# Designing a minibinder against a DUF1748 protein

The target is a DUF1748-domain-containing protein from Kickxellomycotina.

Target sequence: MGFFSKTLHVAIDALLVSTSLAGIKSSTGWAFKYHTLTEDKNIQKYIQNYLYCGEYTLDQAAKLMQKYPDFFEKSSK

Starting binder sequence: SKKMLKFMIDFTKIIIREYKMMVNILEELAEDLRQRGDEKGHRRAKADADMVKEAVREAEEILRELEEALAALN

Folding the sequences together gives this model.
Amino acid sequence: MGFFSKTLHVAIDALLVSTSLAGIKSSTGWAFKYHTLTEDKNIQKYIQNYLYCGEYTLDQAAKLMQKYPDFFEKSSK
Amino acid sequence: SKKMLKFMIDFTKIIIREYKMMVNILEELAEDLRQRGDEKGHRRAKADADMVKEAVREAEEILRELEEALAALN
């Protein structure tokens, strides 16, 4: 706990938001409708890249879980 | 434990990679805003990028400490 700063905490929160949106999309099919939010193509690109960052993180987390079966198991519900 | 340290090291590496991707995104946005003449937006995006860069440096320090701890167990 003493090794984490508020700066690191804020950056983790930003990552959690993008990863949470990716998880919601993967589990429910609901996605952020960024194409209708703005007509600016550069802003759309920024949002698309941010959402991709969350999807990449989700994929990498899943692969990490497969690597450590002592801590994680695949749930079938 | 050895397995816990290995997991923490791999997890920290993923976090560092994602933070670097965020820095790249924010710096690209900052430069785009600068090219458009939006100096206020440029300054804010640059400040956000600098904040994430600081988080990268802190995460890299944590990674180094974890790797040293693992090496001490071998």
């Amino acid at each position: 706990m003493g090794f984490f700063s508020k700066t690191l905490h804020v950056a983790i929160d930003a990552l959690l938001v993008s990863t949470s949106l990716a998880g919601i999309k993967s589990s429910t099919g609901w996605a952020f409708k960024y194409h209708t939010l703005t007509e600016d193509k550069n802003i759309q690109k920024y949002i698309q890249n941010y959402l991709y960052c969350g999807e990449y993180t989700l994929d990498q987390a899943a692969k990490l879980m497969q690597k450590y079966p002592d801590f994680f198991e695949k749930s079938s519900k | 434990s050895k397995k816990m340290l290995k997991f923490m090291i791999d997890f920290t590496k993923i976090i560092i990679r994602e933070y670097k991707m965020m820095v790249n995104i924010l710096e690209e946005l900052a430069e785009d805003l600068r090219q458009r003449g939006d100096e206020k937006g440029h300054r804010r995006a640059k400040a956000d990028a600098d904040m994430v860069k600081e988080a990268v440096r802190e995460a890299e320090e944590i990674l180094r400490e974890l790797e040293e701890a693992l090496a001490a167990l071998n």

All structures and binding effects described here are computed predictions, not measurements.

## Round 1: p.Lys3Ile/p.Asp10Glu/p.Glu58Gly

In the binder's first helix, Lys3 turns hydrophobic and Asp10 lengthens; in its second, Glu58 loses its side chain. The starting design has no reliable placement on the target, so their contacts are unknown. The variant underperforms in silico and is no easier to place. Glycine may destabilize the second helix.

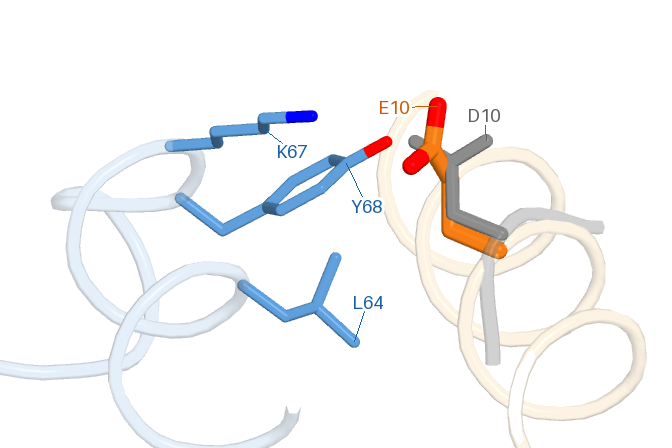
Binder p.Asp10Glu, with the old side chain gray, the new one orange, and target Leu64, Lys67 and Tyr68 blue. Each close-up shows one of several predicted models, with close polar atoms joined by dashes; the description keeps to bonds found in a majority of the models.

## Round 2: p.Glu18Leu/p.Tyr19Gln

Midway along the first helix, an acid becomes hydrophobic and its aromatic neighbour becomes an amide. Predicted binding is essentially unchanged, and no trustworthy interface emerges.

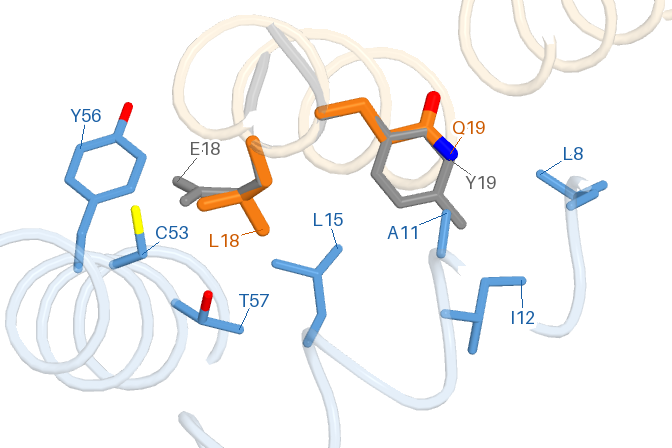
Binder p.Glu18Leu/p.Tyr19Gln with target residues including Ala11, Ile12, Leu15 and Tyr56.

## Round 3: p.Ile25Thr/p.Glu58Ser

Each helix receives a small hydroxyl-bearing side chain. The modelled interaction gets weaker. There are no dependable contacts to explain this, though neither threonine nor serine is a good helix former.

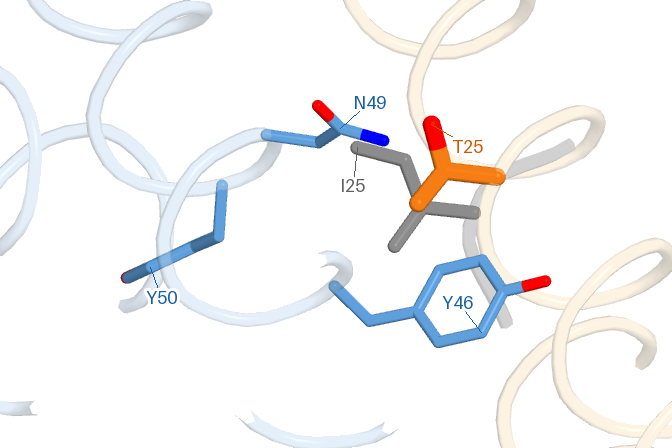
Binder p.Ile25Thr with target Tyr46, Asn49 and Tyr50.

## Round 4: p.Lys3Glu/p.Leu26Thr/p.Glu65Lys

One charge reverses on each helix, and Leu26 in the first becomes smaller and more polar. The combination is predicted to be harmless but brings no gain, and the docking stays uncertain.

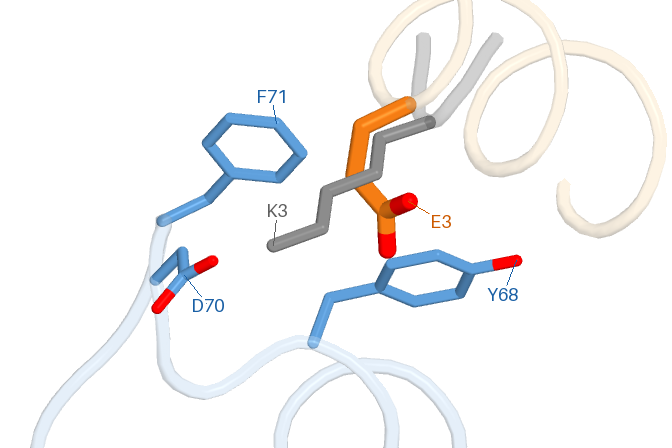
Binder p.Lys3Glu with target Tyr68, Asp70 and Phe71.

## Round 5: p.Lys3Ala/p.Arg36Lys/p.Glu58Asn

Binder positions 3 and 58 lose their charges, while position 36, late in the first helix, stays basic. This is predicted to weaken binding. Asparagine's low helix propensity may contribute, but the complex is too uncertain to say.

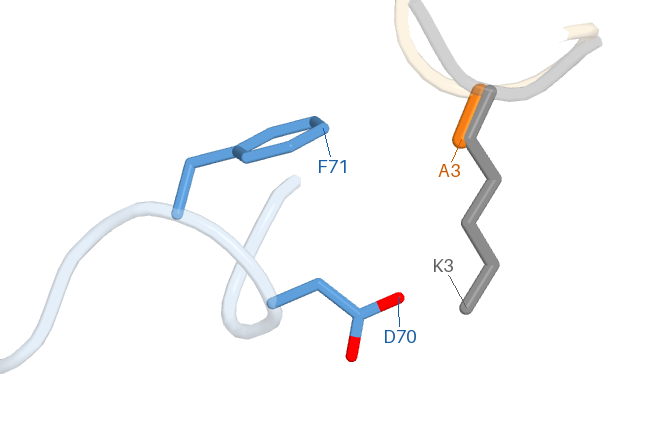
Binder p.Lys3Ala with target Asp70 and Phe71.

## Round 6: p.Asp10Trp/p.Phe11Gln/p.Met21Tyr

The first helix gains aromatic rings at positions 10 and 21 and loses one at 11. In silico, the result underperforms the starting design, with no reliable contacts to show why.

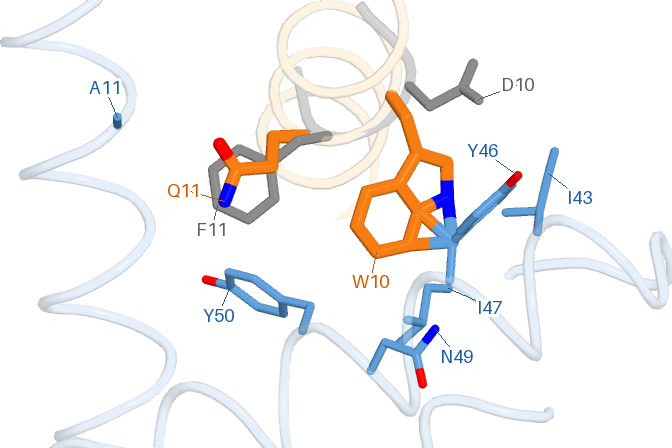
Binder p.Asp10Trp/p.Phe11Gln, with the old binder superposed on the new pose, and target residues including Ile43, Tyr46 and Tyr50.

## Round 7: p.Ala55Leu/p.Glu58Lys

On the second helix, Ala55 grows and Glu58, a turn away, reverses charge. The pair is predicted to be harmful. Bulk or charge could be responsible, and the unsettled docking cannot distinguish them.

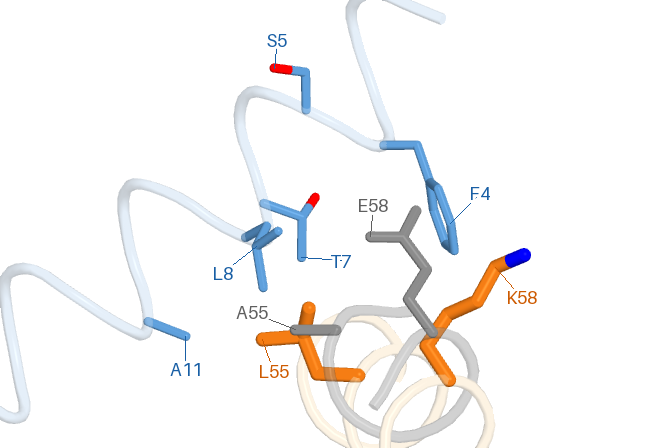
Binder p.Ala55Leu/p.Glu58Lys with target residues including Ser5, Thr7 and Leu8.

## Round 8: p.Lys3Thr/p.Glu28Asn

Two charged residues on the first helix become neutral and polar. The modelled interaction is about as strong as before and remains poorly defined.

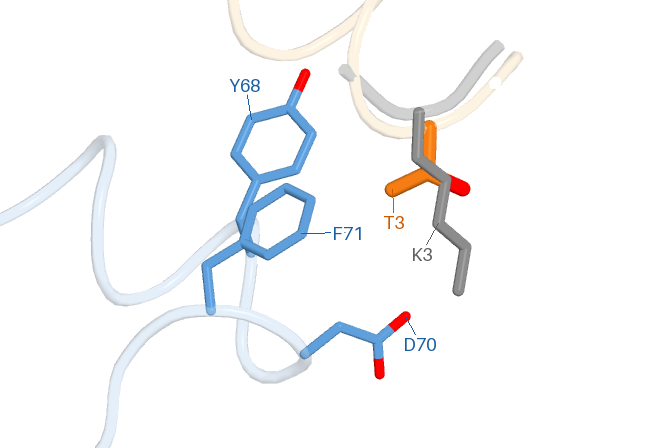
Binder p.Lys3Thr with target Tyr68, Asp70 and Phe71.

## Round 9: p.Asp10Phe/p.Glu58Gly/p.Glu65Tyr

An acid on each helix becomes aromatic, and Glu58 becomes glycine. These substitutions are predicted to weaken binding, again without a credible interface. Every variant replacing Glu58 has lost ground, though always alongside other changes. The starting sequence remains the working design.

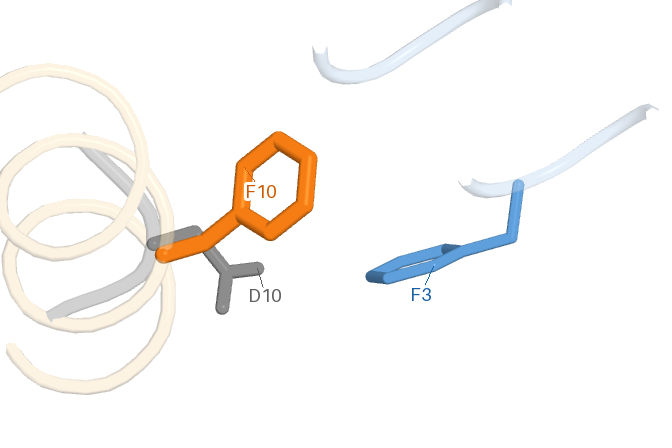
Binder p.Asp10Phe, with the old binder superposed on the new pose, and target Phe3.

## Round 10: p.Met22Phe/p.Ala55Gly

A rigid ring replaces flexible Met22 in the first helix, and Ala55 in the second loses its methyl group. The pair is neutral in silico and is not kept. How the binder sits is still unclear.

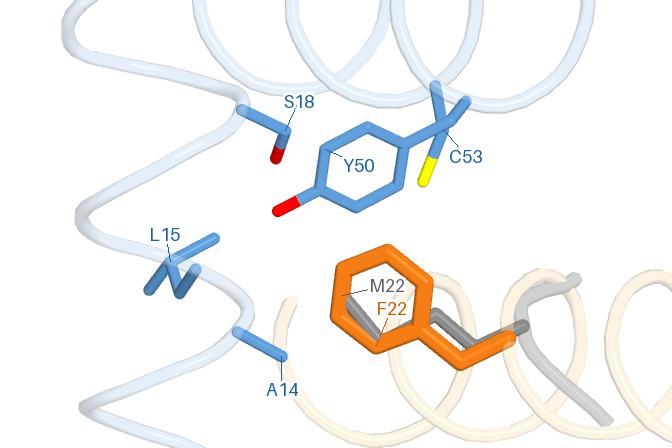
Binder p.Met22Phe with target residues including Ala14, Leu15 and Tyr50.

## Round 11: p.Lys3Ala/p.Lys6Glu/p.Glu18Ala

Along the first helix, Lys3 and Glu18 shrink to alanine and Lys6 reverses charge; none has an assignable partner beforehand. The variant outperforms the start by a wide margin in silico and becomes the working design.

A defined interface now appears. Binder Ala3 rests on target Phe71, and Ala18 on target Leu15. Binder Glu6 lies against target Tyr68 and hydrogen-bonds to it through its own backbone.

Plausibly, a small nonpolar residue at 18 lets the helix settle where glutamate would bury a charge. Leucine there, paired with Gln19, brings no gain in round 2, so size may matter too. Ala3 does not rescue round 5, and no single substitution can take the credit.

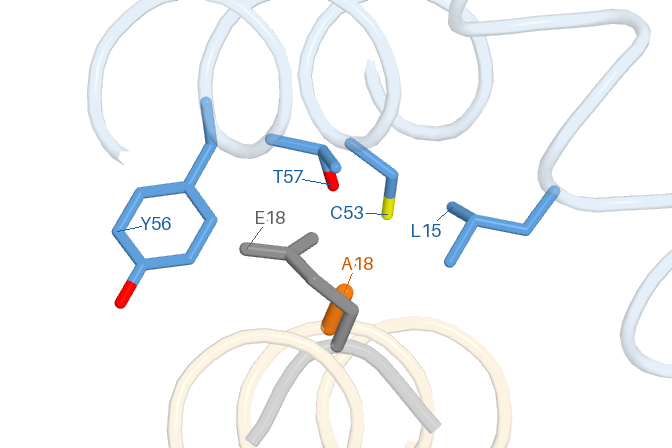
Binder p.Glu18Ala with target Leu15, Cys53, Tyr56 and Thr57.

## Round 12: p.Phe7Tyr/p.Leu29Glu

Binder Phe7 nestles among target Leu64, Tyr68 and Phe72, its backbone hydrogen-bonded to Tyr68. Farther along the first helix, Leu29 touches target Tyr46. With tyrosine at 7 and glutamate at 29, the modelled interaction gets weaker.

Both new residues keep those packing partners, but Tyr7 loses the backbone bond. Binder Glu28 and Asp32 trade hydrogen bonds to target Tyr46 and Asn42, respectively, for salt bridges to target Lys45, and binder Met22 reaches target Tyr50. The cost of putting polar groups into hydrophobic contacts may outweigh these gains.

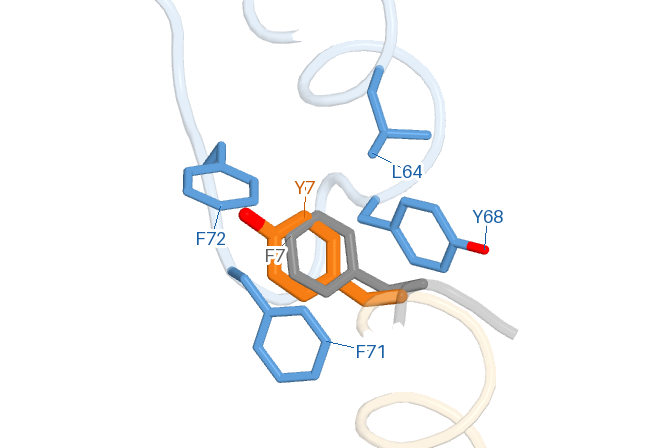
Binder p.Phe7Tyr with target Leu64, Tyr68, Phe71 and Phe72.

## Round 13: p.Phe7Val/p.Leu29Phe/p.Glu58Gln

Binder Phe7 shrinks within its largely aromatic site, Leu29 grows beside target Tyr46, and Glu58, hydrogen-bonded to target Ser5, loses its charge. Together they are predicted to be harmful.

Phe29 still meets target Tyr46, while Gln58 keeps the hydrogen bond and adds contact with target Leu8. Val7 touches target Tyr68 and Phe71 but gives up Leu64, Phe72 and the backbone bond. That makes the missing ring the likeliest cause, although it is not isolated.

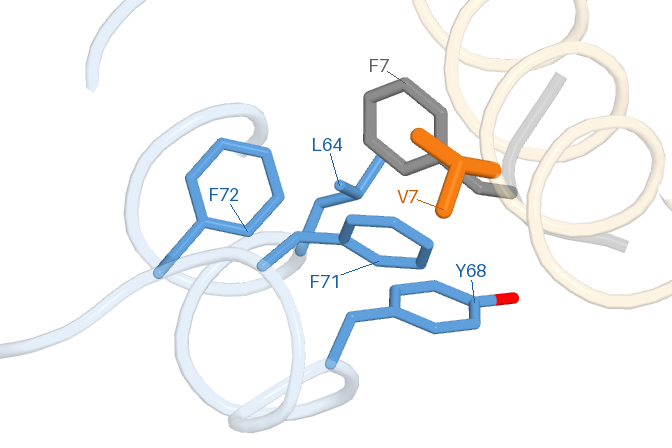
Binder p.Phe7Val with target Leu64, Tyr68, Phe71 and Phe72.

## Round 14: p.Tyr19Leu/p.Ala59Leu

Binder Tyr19 lies against target Ala11, Ile12 and Leu15 and hydrogen-bonds to the Ile12 backbone. Ala59, on the second helix, has no consistent target partner. Changing both to leucine is predicted to strengthen binding greatly, and both are carried into the working design.

Leu19 retains target Ala11 and Leu15 but releases Ile12, while Leu59 reaches target Leu8. Binder Met22 also gains target Tyr50, and binder Asp32 a hydrogen bond to target Tyr46. A closer hydrophobic fit across both helices probably more than repays the lost bond, though either leucine could dominate.

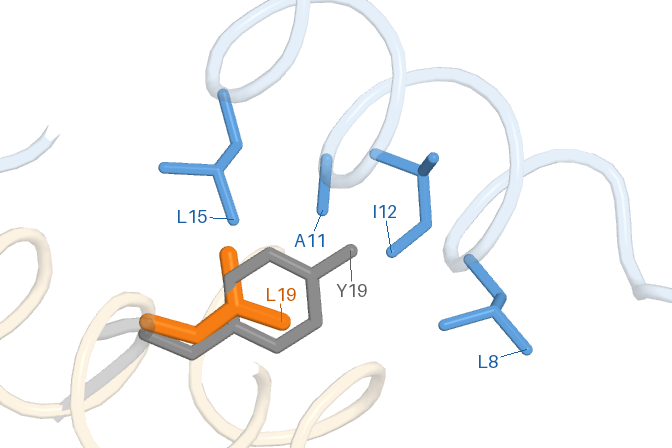
Binder p.Tyr19Leu with target Leu8, Ala11, Ile12 and Leu15.

## Round 15: p.Phe7Val/p.Met21Arg

Valine replaces binder Phe7, still seated on target Leu64, Tyr68 and Phe72. Arginine replaces Met21, which spans target Tyr52, Cys53 and Tyr56. The modelled interaction gets much weaker.

Val7 shifts partners as in round 13, and Arg21 holds only target Tyr56. Binder Asp32 also stops packing against target Tyr46. New contacts from binder Asp10 to target Tyr68, and from binder Arg17 and Ala18 to target Tyr56, do not compensate. Eroding two hydrophobic patches at once likely explains the size of the loss.

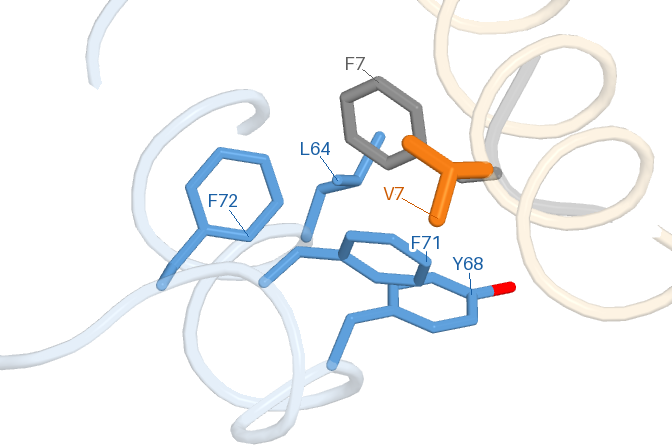
Binder p.Phe7Val with target Leu64, Tyr68, Phe71 and Phe72.

## Round 16: p.Phe7Asp/p.Glu58Leu

Aspartate takes binder Phe7's place in the same site, and leucine replaces Glu58, which now leans on target Leu8. This variant severely underperforms the working design in silico. It can no longer be placed reliably, so new contacts are unknown. A short, charged side chain is probably a poor match for the ring's nonpolar surroundings, and losing Glu58 may add to the cost.

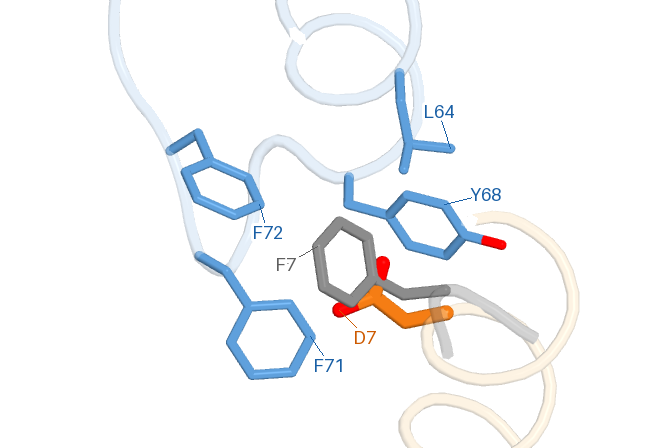
Binder p.Phe7Asp with target Leu64, Tyr68, Phe71 and Phe72.

## The final design and what the target wants

The best design comes from round 14 and carries p.Lys3Ala/p.Lys6Glu/p.Glu18Ala/p.Tyr19Leu/p.Ala59Leu. It far outperforms the start in silico and has a confidently predicted interface.

Final binder sequence: SKAMLEFMIDFTKIIIRALKMMVNILEELAEDLRQRGDEKGHRRAKADADMVKEAVRELEEILRELEEALAALN

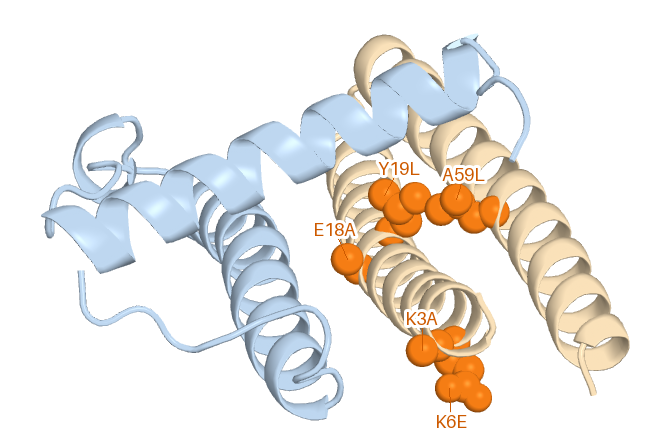
The final complex, with the target pale blue, the binder pale orange, and side chains that differ from the start as orange spheres.

The predictions favor a long, mostly hydrophobic face on the binder's first helix. Near its start, they favor phenylalanine at 7 against target Leu64, Tyr68 and Phe72, accompanied by Ala3 and Glu6 in place of lysines. In the middle, they favor small Ala18 and aliphatic Leu19 over target Leu15, with nonpolar Met21 against target Tyr52, Cys53 and Tyr56. Binder Ile14, Met22, Ile25 and Leu29 fill out this face, and Leu59 on the second helix covers target Leu8.

Polar contacts line the edges: binder Asp10 and Arg36 form modelled salt bridges with target Lys67 and Asp40, respectively, and binder Asp32 hydrogen-bonds to target Asn42 and Tyr46.

The predictions argue against a smaller or more polar residue at binder position 7, charge at 18, 21 or 29, and replacing Glu58. Because every substitution comes with others, these preferences are firmer for the combinations than for any single residue.